Side-chain swaps in a minibinder against a DUF1801 protein

The target is a DUF1801 domain-containing protein from Actinomycetota.

Target sequence: MNQHLPPDVQTYLDGIAAAHRPMWDRVEGLVRVLHPDAELRITYGMPTFVVGEHRLAVGVWKHGLSLYGLDESNDAGFIARHPELSTGRGTVKLPTKRAVDFSDEELAATLKAVLSA

Starting binder sequence: MDVELLFEKVKKKMKERVPEELLEDVELIVFGFYFVTEIEKLNDEEVIEAALDFFDAEAPDDLEPEDIEEIRKIVKEIFKEALEEVRKAENN

Computed backbone of the complex, before any changes:
Amino acid sequence: MNQHLPPDVQTYLDGIAAAHRPMWDRVEGLVRVLHPDAELRITYGMPTFVVGEHRLAVGVWKHGLSLYGLDESNDAGFIARHPELSTGRGTVKLPTKRAVDFSDEELAATLKAVLSA
Amino acid sequence: MDVELLFEKVKKKMKERVPEELLEDVELIVFGFYFVTEIEKLNDEEVIEAALDFFDAEAPDDLEPEDIEEIRKIVKEIFKEALEEVRKAENN
Repeated sequence: MNQHLPPDVQTYLDGIAAAHRPMWDRVEGLVRVLHPDAELRITYGMPTFVVGEHRLAVGVWKHGLSLYGLDESNDAGFIARHPELSTGRGTVKLPTKRAVDFSDEELAATLKAVLSA
Repeated sequence: MDVELLFEKVKKKMKERVPEELLEDVELIVFGFYFVTEIEKLNDEEVIEAALDFFDAEAPDDLEPEDIEEIRKIVKEIFKEALEEVRKAENN
């Protein structure tokens, strides 16, 4: 894959802490399999995947990833299965220490639902 | 309202006022607020209230209560000032 990322996206990704980079790569890899043409850009300071009119922002913080742009209507049941990871205000956390609690199949289903028309 | 201008003003004020060791956490919360909220559909009081409600819901568990209260006041002041500046720019 010879994707050329915008400079601001590349700068953000270069700053991701080593402990959390595998989880970012996991999410990005799944999105790329599901939507090879997904755009990745910075929106309001965060990397944002764009597929058509659908958007998923993925911020990195001290314990892992935070996802924005999903709720129980478009998450393929993720929040119902992991209610402790949702703040109820449109944020879903993916803590790095919880990475083994989610299969790639579960994550892919959620990412597909969020980014599907 | 010019939400992009509001975002830039708020971001700048956070860098000036939020303690360095807390800035990354506070920025993530405030940036998330912009992504999940249709700010252009809110009046100024609603924006401030929504930002504080989001901050209250998102504040990391490992922050001291005193830091949470301090940052909450800073976020409130920042949005109030930034909104006033955006409104002045609209009137010119």

However plausible, the structures and binding effects described here are computed predictions, not measurements.

What happens with the binder swaps F7M, F31W and F35G? Phe7 in helix 1 touches target Tyr44. In helix 2, Phe31 covers the target's Tyr44–Met46 loop, and Phe35 rests on target Thr43, Thr48, Arg55, Ala57, Tyr68 and Gly69. The mutant is predicted to destabilize the complex greatly, so the starting binder remains the working design. Met7 leaves the target, Trp31 misses Met46, and Gly35 only grazes Tyr44. Removing the broadly packed ring at 35 is probably costly, though the swaps are not separated.

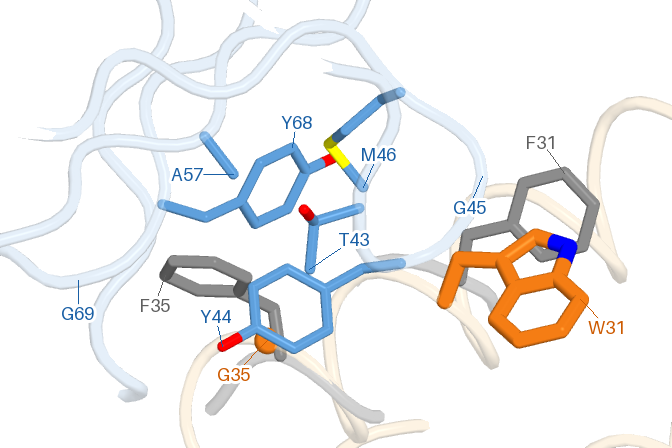
F35G and F31W near target Tyr44, Met46 and Tyr68, with old side chains gray, new ones orange and target residues blue. Throughout, dashed lines are the polar contacts of just the one model drawn; only those that persist from model to model count as bonds in the text.

How does F7M fare alongside E58L? Binder Phe7 contacts target Tyr44, while Glu58 in helix 3 hydrogen-bonds to target Thr87 and Thr91 and forms a salt bridge with Lys93. Strong destabilization is predicted. Met7 still reaches Tyr44 and Leu58 lies against both threonines, but leucine can form neither the hydrogen bonds nor the salt bridge, a likely source of the penalty.

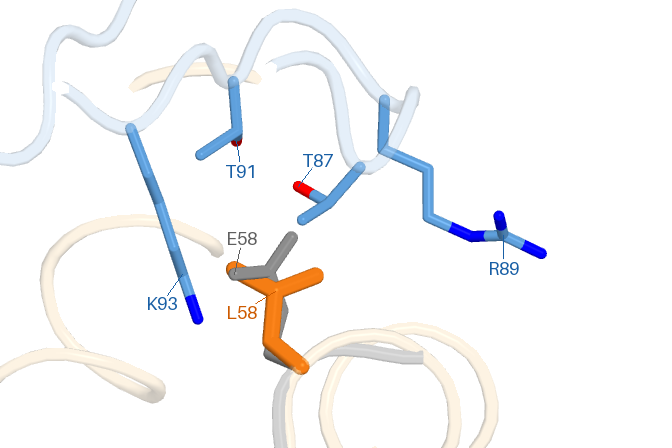
E58L beside target Thr87, Thr91 and Lys93.

What do V3L, F31I and F54L do together? Binder Val3 touches target Tyr44, Phe31 covers that same loop, and Phe54 in helix 3 leans on target Arg89. They are predicted to destabilize the complex. Leu54 keeps its partner, but Leu3 hardly reaches Tyr44, Ile31 misses target Gly45, and binder Phe35 loses target Thr48 and Arg55. The altered shapes may seat the helices less well.

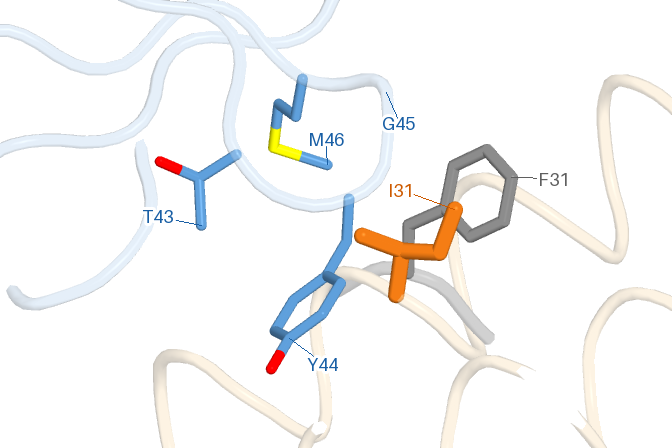
F31I against target Tyr44, Gly45 and Met46.

Does reversing a charge with E4R matter, given that binder Glu4 in helix 1 only brushes target Tyr44? Predicted stability is about the same, and the swap is not kept. Arg4 finds no lasting partner, suggesting that this position is too peripheral for its charge to count.

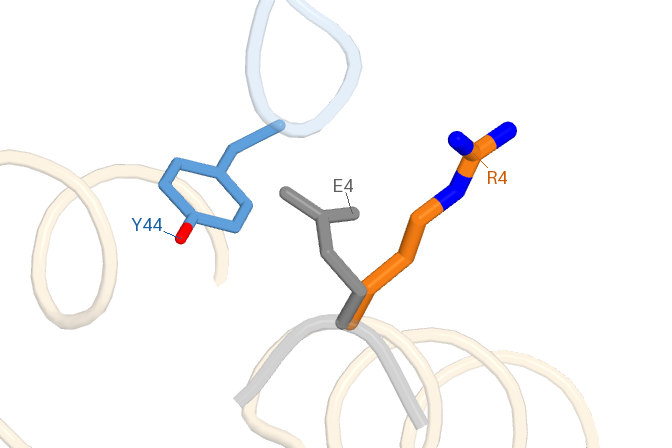
E4R near target Tyr44.

What follows when F35W enlarges the binder ring lying across the target's strands at Thr43, Thr48, Arg55, Ala57 and Tyr68? The complex is predicted to be about as stable as before, so Phe35 stays. Trp35 retains those partners and hydrogen-bonds to the Thr43 backbone, while binder Phe31 loses target Met46. The site seems to accept a larger aromatic without rewarding it.

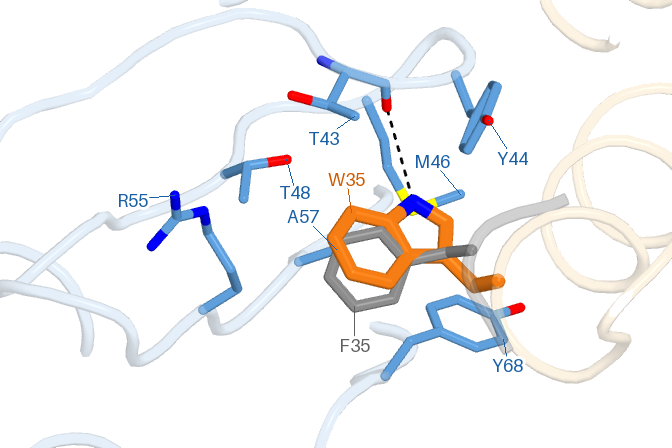
F35W among target Thr43, Thr48, Arg55 and Tyr68.

How does the binder respond to F31L and F54Y, which replace its rings on the target's Tyr44–Met46 loop and Arg89, respectively? This pair is predicted to destabilize the complex. Tyr54 stays on Arg89 and adds a hydrogen bond to target Thr91, but Leu31 misses target Gly45 and binder Phe35 loses target Thr48. The shifted packing may outweigh the new bond.

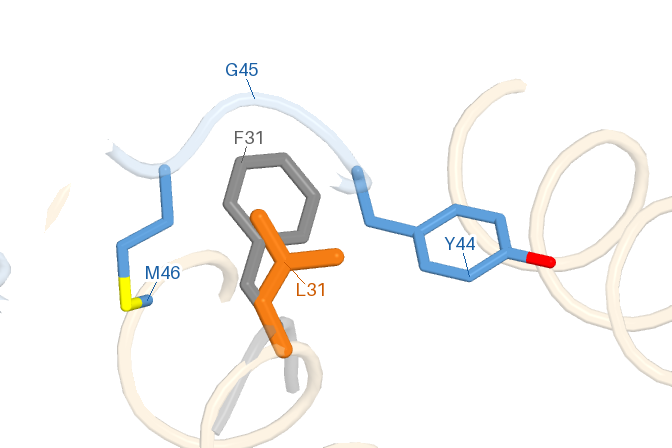
F31L beside target Tyr44, Gly45 and Met46.

What if the same two rings, on the target's Tyr44 loop and Arg89, are changed by F31Y and F54N? Little change in stability is predicted, and the working design stands. Both new residues touch their partners only lightly, while binder Leu28 and Phe35 pick up target Met46. That repacking may compensate, although the contacts do not clearly explain the result.

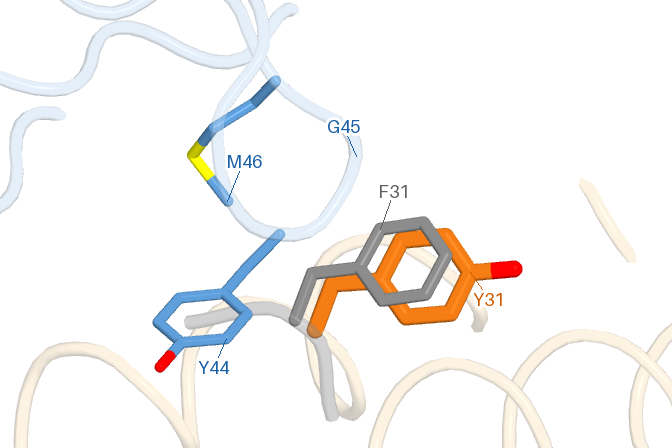
F31Y beside target Tyr44, Gly45 and Met46.

What is the effect of F54G alone, which removes the binder side chain resting on target Arg89? It is predicted to destabilize the complex. Gly54 scarcely meets Arg89, binder Val36 loses target Tyr68, and binder Glu58 no longer packs against target Thr91. Since asparagine is tolerated in the preceding mutant, the cost may reflect glycine's tendency to loosen a helix as much as the missing ring.

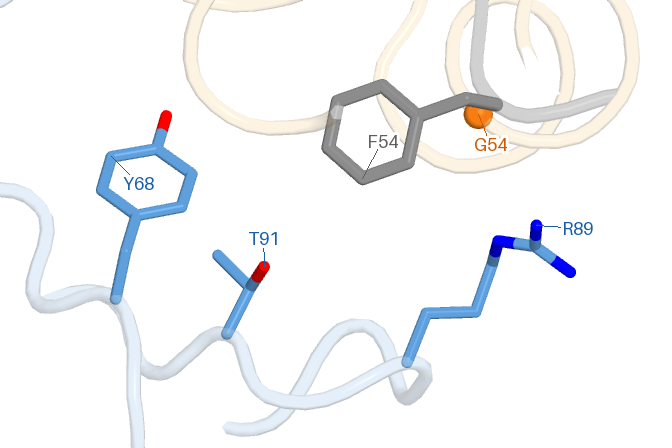
F54G near target Tyr68, Arg89 and Thr91.

Does D25E, lengthening the helix 2 acid that pairs with target Lys62, make a difference? The prediction is essentially unchanged, and Asp25 is retained. Glu25 makes the same salt bridge, probably because a flexible lysine on a loop can accommodate either length.

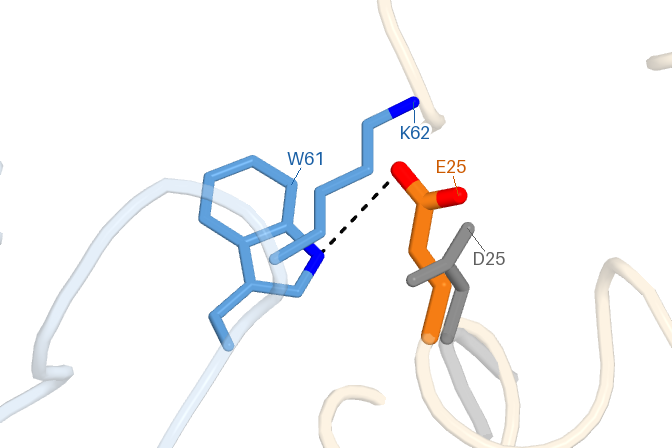
D25E next to target Trp61 and Lys62.

What comes of V3E, F7I and F35I, where binder Val3 and Phe7 touch target Tyr44 and Phe35 spans the target's strands? The combination is predicted to destabilize the complex. Glu3 loses contact, Ile7 keeps Tyr44, and Ile35 reaches only target Tyr44 and Met46. A short, branched side chain seems unable to cover the strands as a ring does, though the other swaps may contribute.

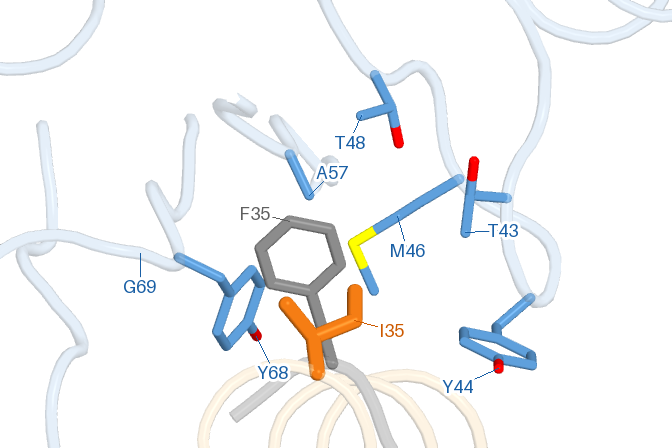
F35I with target Tyr44, Met46, Ala57 and Tyr68.

How does E58D fare, shortening the binder acid that engages target Thr87, Thr91 and Lys93? It is predicted to stabilize the complex, and this mutant becomes the working design. Asp58 keeps the Lys93 salt bridge and Thr91 packing, though not the hydrogen bonds. Binder Asp53 gains a salt bridge to target Arg89, and binder Leu28 and Phe35 gain target Met46. The shorter acid may let the surfaces settle together while preserving the charge.

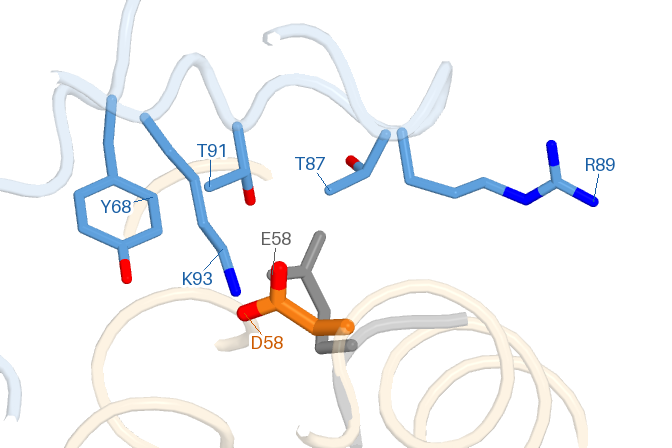
E58D among target Thr87, Arg89, Thr91 and Lys93.

What happens on adding L28F, D53Q and D58N? Leu28 in helix 2 contacts target Met46, Gly59, Trp61 and Tyr68, while binder Asp53 and Asp58 pair with target Arg89 and Lys93. The swaps are predicted to destabilize the complex. Phe28 adds target Val60 and Ser66, but both salt bridges disappear, leaving hydrogen bonds from Gln53 to Arg89 and Asn58 to target Thr87. Neutral amides probably suit this basic patch less well than acids.

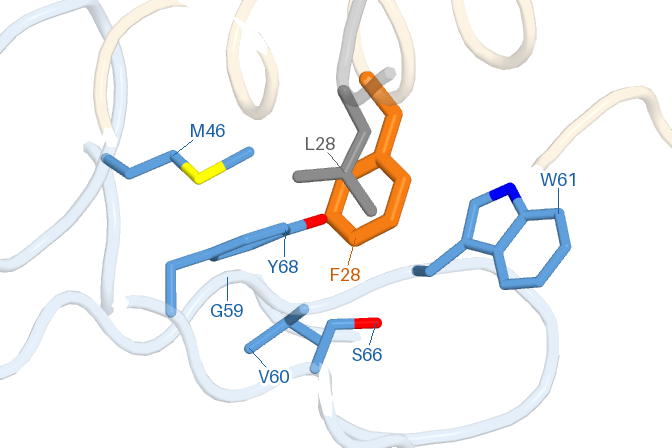
L28F among target Met46, Val60, Trp61 and Ser66.

Where do F31Y, G32N and P60V lead? Binder Phe31 covers the target's Tyr44 loop, neighboring Gly32 skims target Met46 and Tyr68, and Pro60, in a binder loop, brushes target Lys62. The mutant is predicted to destabilize the complex severely. Tyr31 keeps the loop contacts, Asn32 touches only lightly, Val60 has no steady partner, and binder Asp58 loses its bridge to target Lys93. Because Tyr31 is tolerated in an earlier mutant, crowding at 32 or loss of proline's rigidity seems the likelier cause.

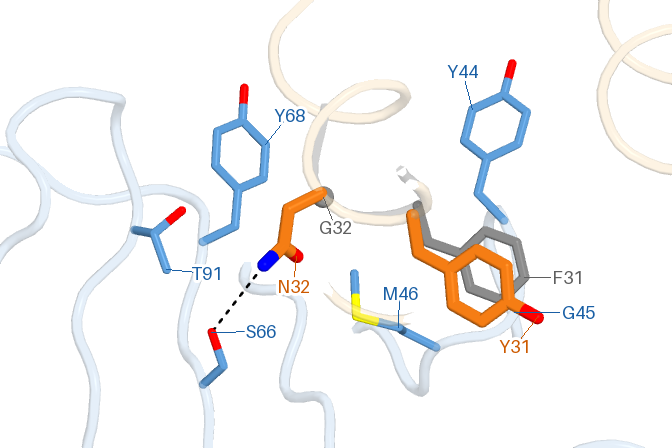
F31Y and G32N near target Tyr44, Met46, Tyr68 and Thr91.

How do E4G, F7V and L28M affect the working design? Binder Glu4 grazes target Tyr44, Phe7 rests against it, and Leu28 meets target Met46, Gly59, Trp61 and Tyr68. Destabilization is predicted. Gly4 makes no lasting contact and Val7 holds Tyr44, while Met28 gains target Val60 but gives up Met46 and Tyr68. Binder Asp58 also trades its salt bridge for hydrogen bonds. These shifts, or a glycine within helix 1, could be responsible.

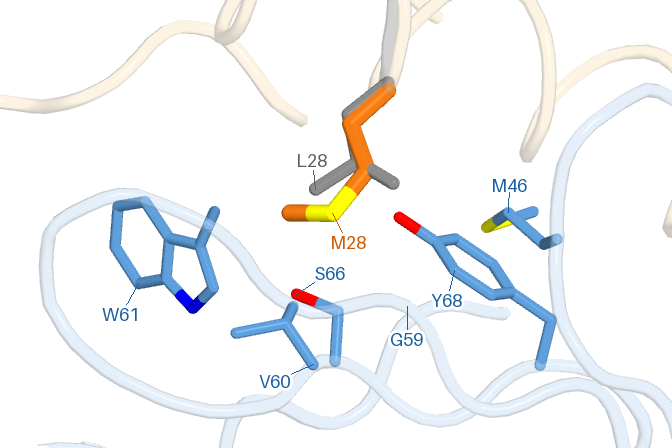
L28M with target Met46, Val60, Trp61 and Tyr68.

What results from F31N and Y34V, which replace two helix 2 aromatics touching target Tyr44, the first also covering Gly45 and Met46? The pair is predicted to stabilize the complex, and both swaps join the working design. Asn31 lies against Tyr44 and Met46 and hydrogen-bonds to the Tyr44 backbone, while Val34 maintains contact with that tyrosine. A small amide may suit the loop's available backbone, but neither swap can be credited alone.

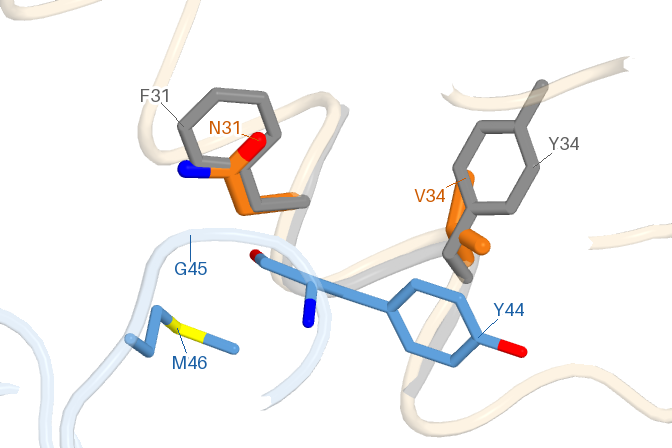
F31N and Y34V against target Tyr44, Gly45 and Met46.

What does F35L do, now that binder Phe35 contacts target Thr43, Tyr44, Met46, Thr48, Arg55, Ala57 and Tyr68? This single swap is predicted to destabilize the complex. Leu35 falls short of Thr48, Arg55 and Tyr68. Hydrophobicity alone appears insufficient here without the reach and flat face of an aromatic ring.

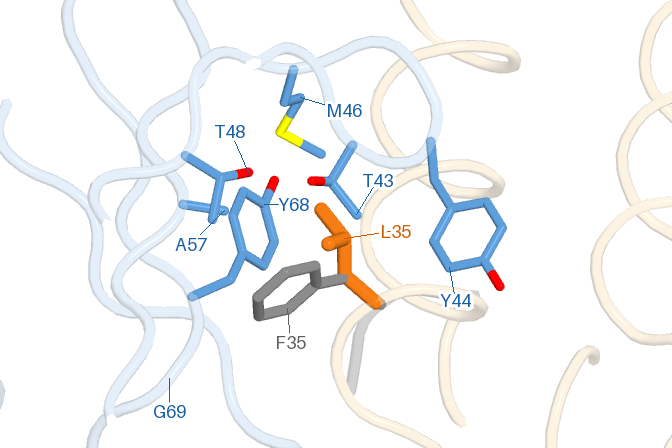
F35L among target Thr43, Thr48, Ala57 and Tyr68.

How does a mutant with G32A, F35E and D58S compare? Binder Gly32 skims target Met46 and Tyr68, Phe35 covers the strands, and Asp58 now hydrogen-bonds with target Thr91 and Lys93. A large destabilization is predicted. Ala32 packs more firmly and Glu35 forms a salt bridge with target Arg55, but Glu35 misses Thr48 and Tyr68, and Ser58 makes only faint contacts. One new ion pair probably cannot repay the loss of both the ring and the acid at 58.

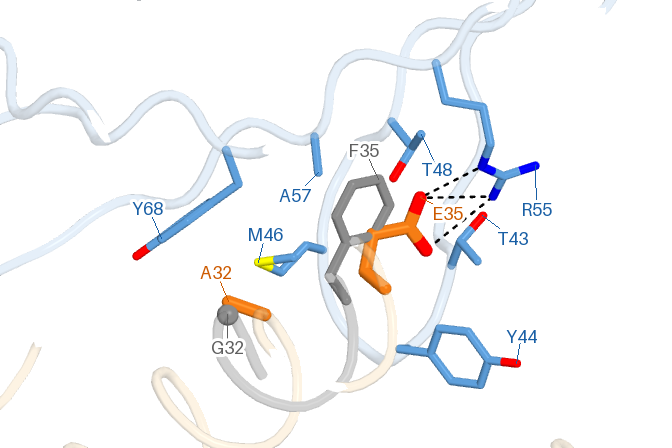
F35E and G32A near target Met46, Arg55 and Tyr68.

Does it matter if F7H puts a more polar ring where binder Phe7 meets target Tyr44? Predicted stability hardly moves, and the swap is set aside. His7 rests on Tyr44 too, suggesting that this contact does not specifically require phenylalanine.

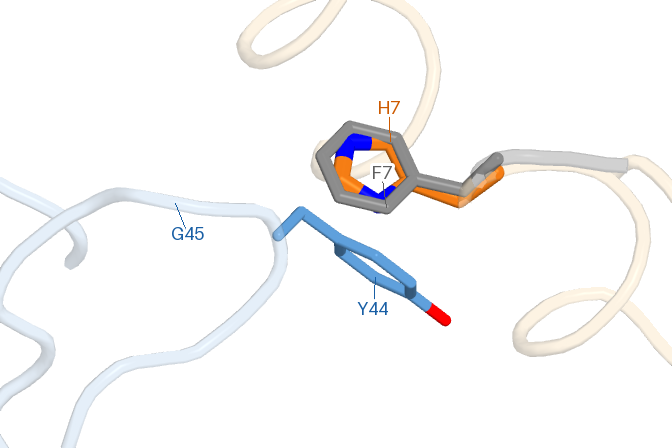
F7H beside target Tyr44 and Gly45.

What is the effect of R17Q, L28Y and K76R? Binder Arg17 in helix 1 and Lys76 in helix 4 have no steady target partners, whereas Leu28 touches target Met46, Gly59, Trp61 and Tyr68. The mutant is predicted to stabilize the complex, and all three swaps are kept. Gln17 and Arg76 remain off the interface, while Tyr28 lies against target Trp61 and Ser66. Binder Asn31 gains target Gly45, although binder Asp25 loses its bridge to target Lys62. A ring with a polar tip plausibly suits the tryptophan and serine, but the other swaps may also contribute.

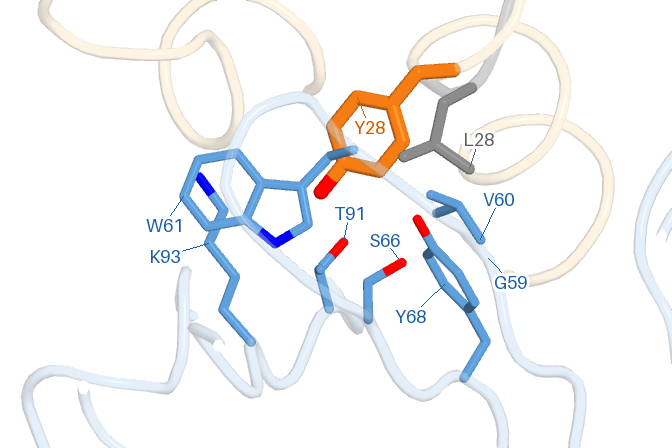
L28Y with target Trp61, Ser66 and Tyr68.

This mutant is the best design overall, carrying R17Q, L28Y, F31N, Y34V, E58D and K76R. Its interface is modelled with confidence, and its complex is predicted to be far more stable than the starting one.

Final binder sequence: MDVELLFEKVKKKMKEQVPEELLEDVEYIVNGFVFVTEIEKLNDEEVIEAALDFFDADAPDDLEPEDIEEIRKIVREIFKEALEEVRKAENN

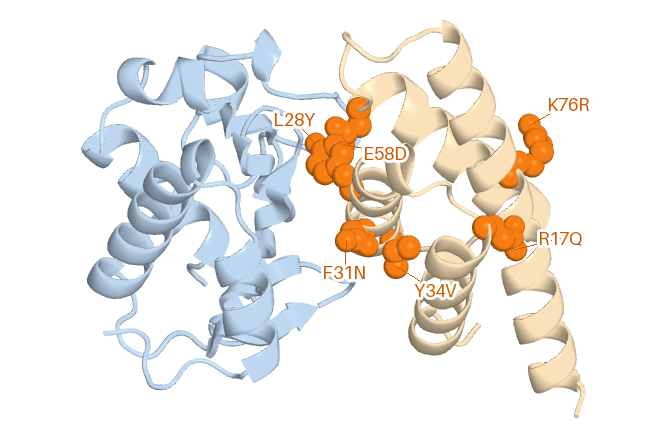
The whole final complex, with the target pale blue, the binder pale orange and side chains that differ from the start as orange spheres.

Against this target, the predictions favor an aromatic ring at binder position 35, spread over the strands around target Thr48, Ala57 and Tyr68. Phenylalanine and tryptophan serve about equally. They also favor an acid at binder position 58 facing target Thr91 and Lys93, with aspartate preferred to glutamate. In the final model, binder Asp53 and Asp62 add salt bridges to target Arg89 and Lys62.

With less certainty, because the swaps come in groups, the predictions favor binder Tyr28 against target Trp61 and Ser66, and binder Asn31 with Val34 along the target's Tyr44 loop. Binder positions 4, 7 and 25 tolerate the single swaps tried.

The predictions argue against nonaromatic residues at binder position 35 and glycine at 54. From combined swaps, they also caution against removing the charge at 58 and against pairing asparagine at 32 with valine at 60.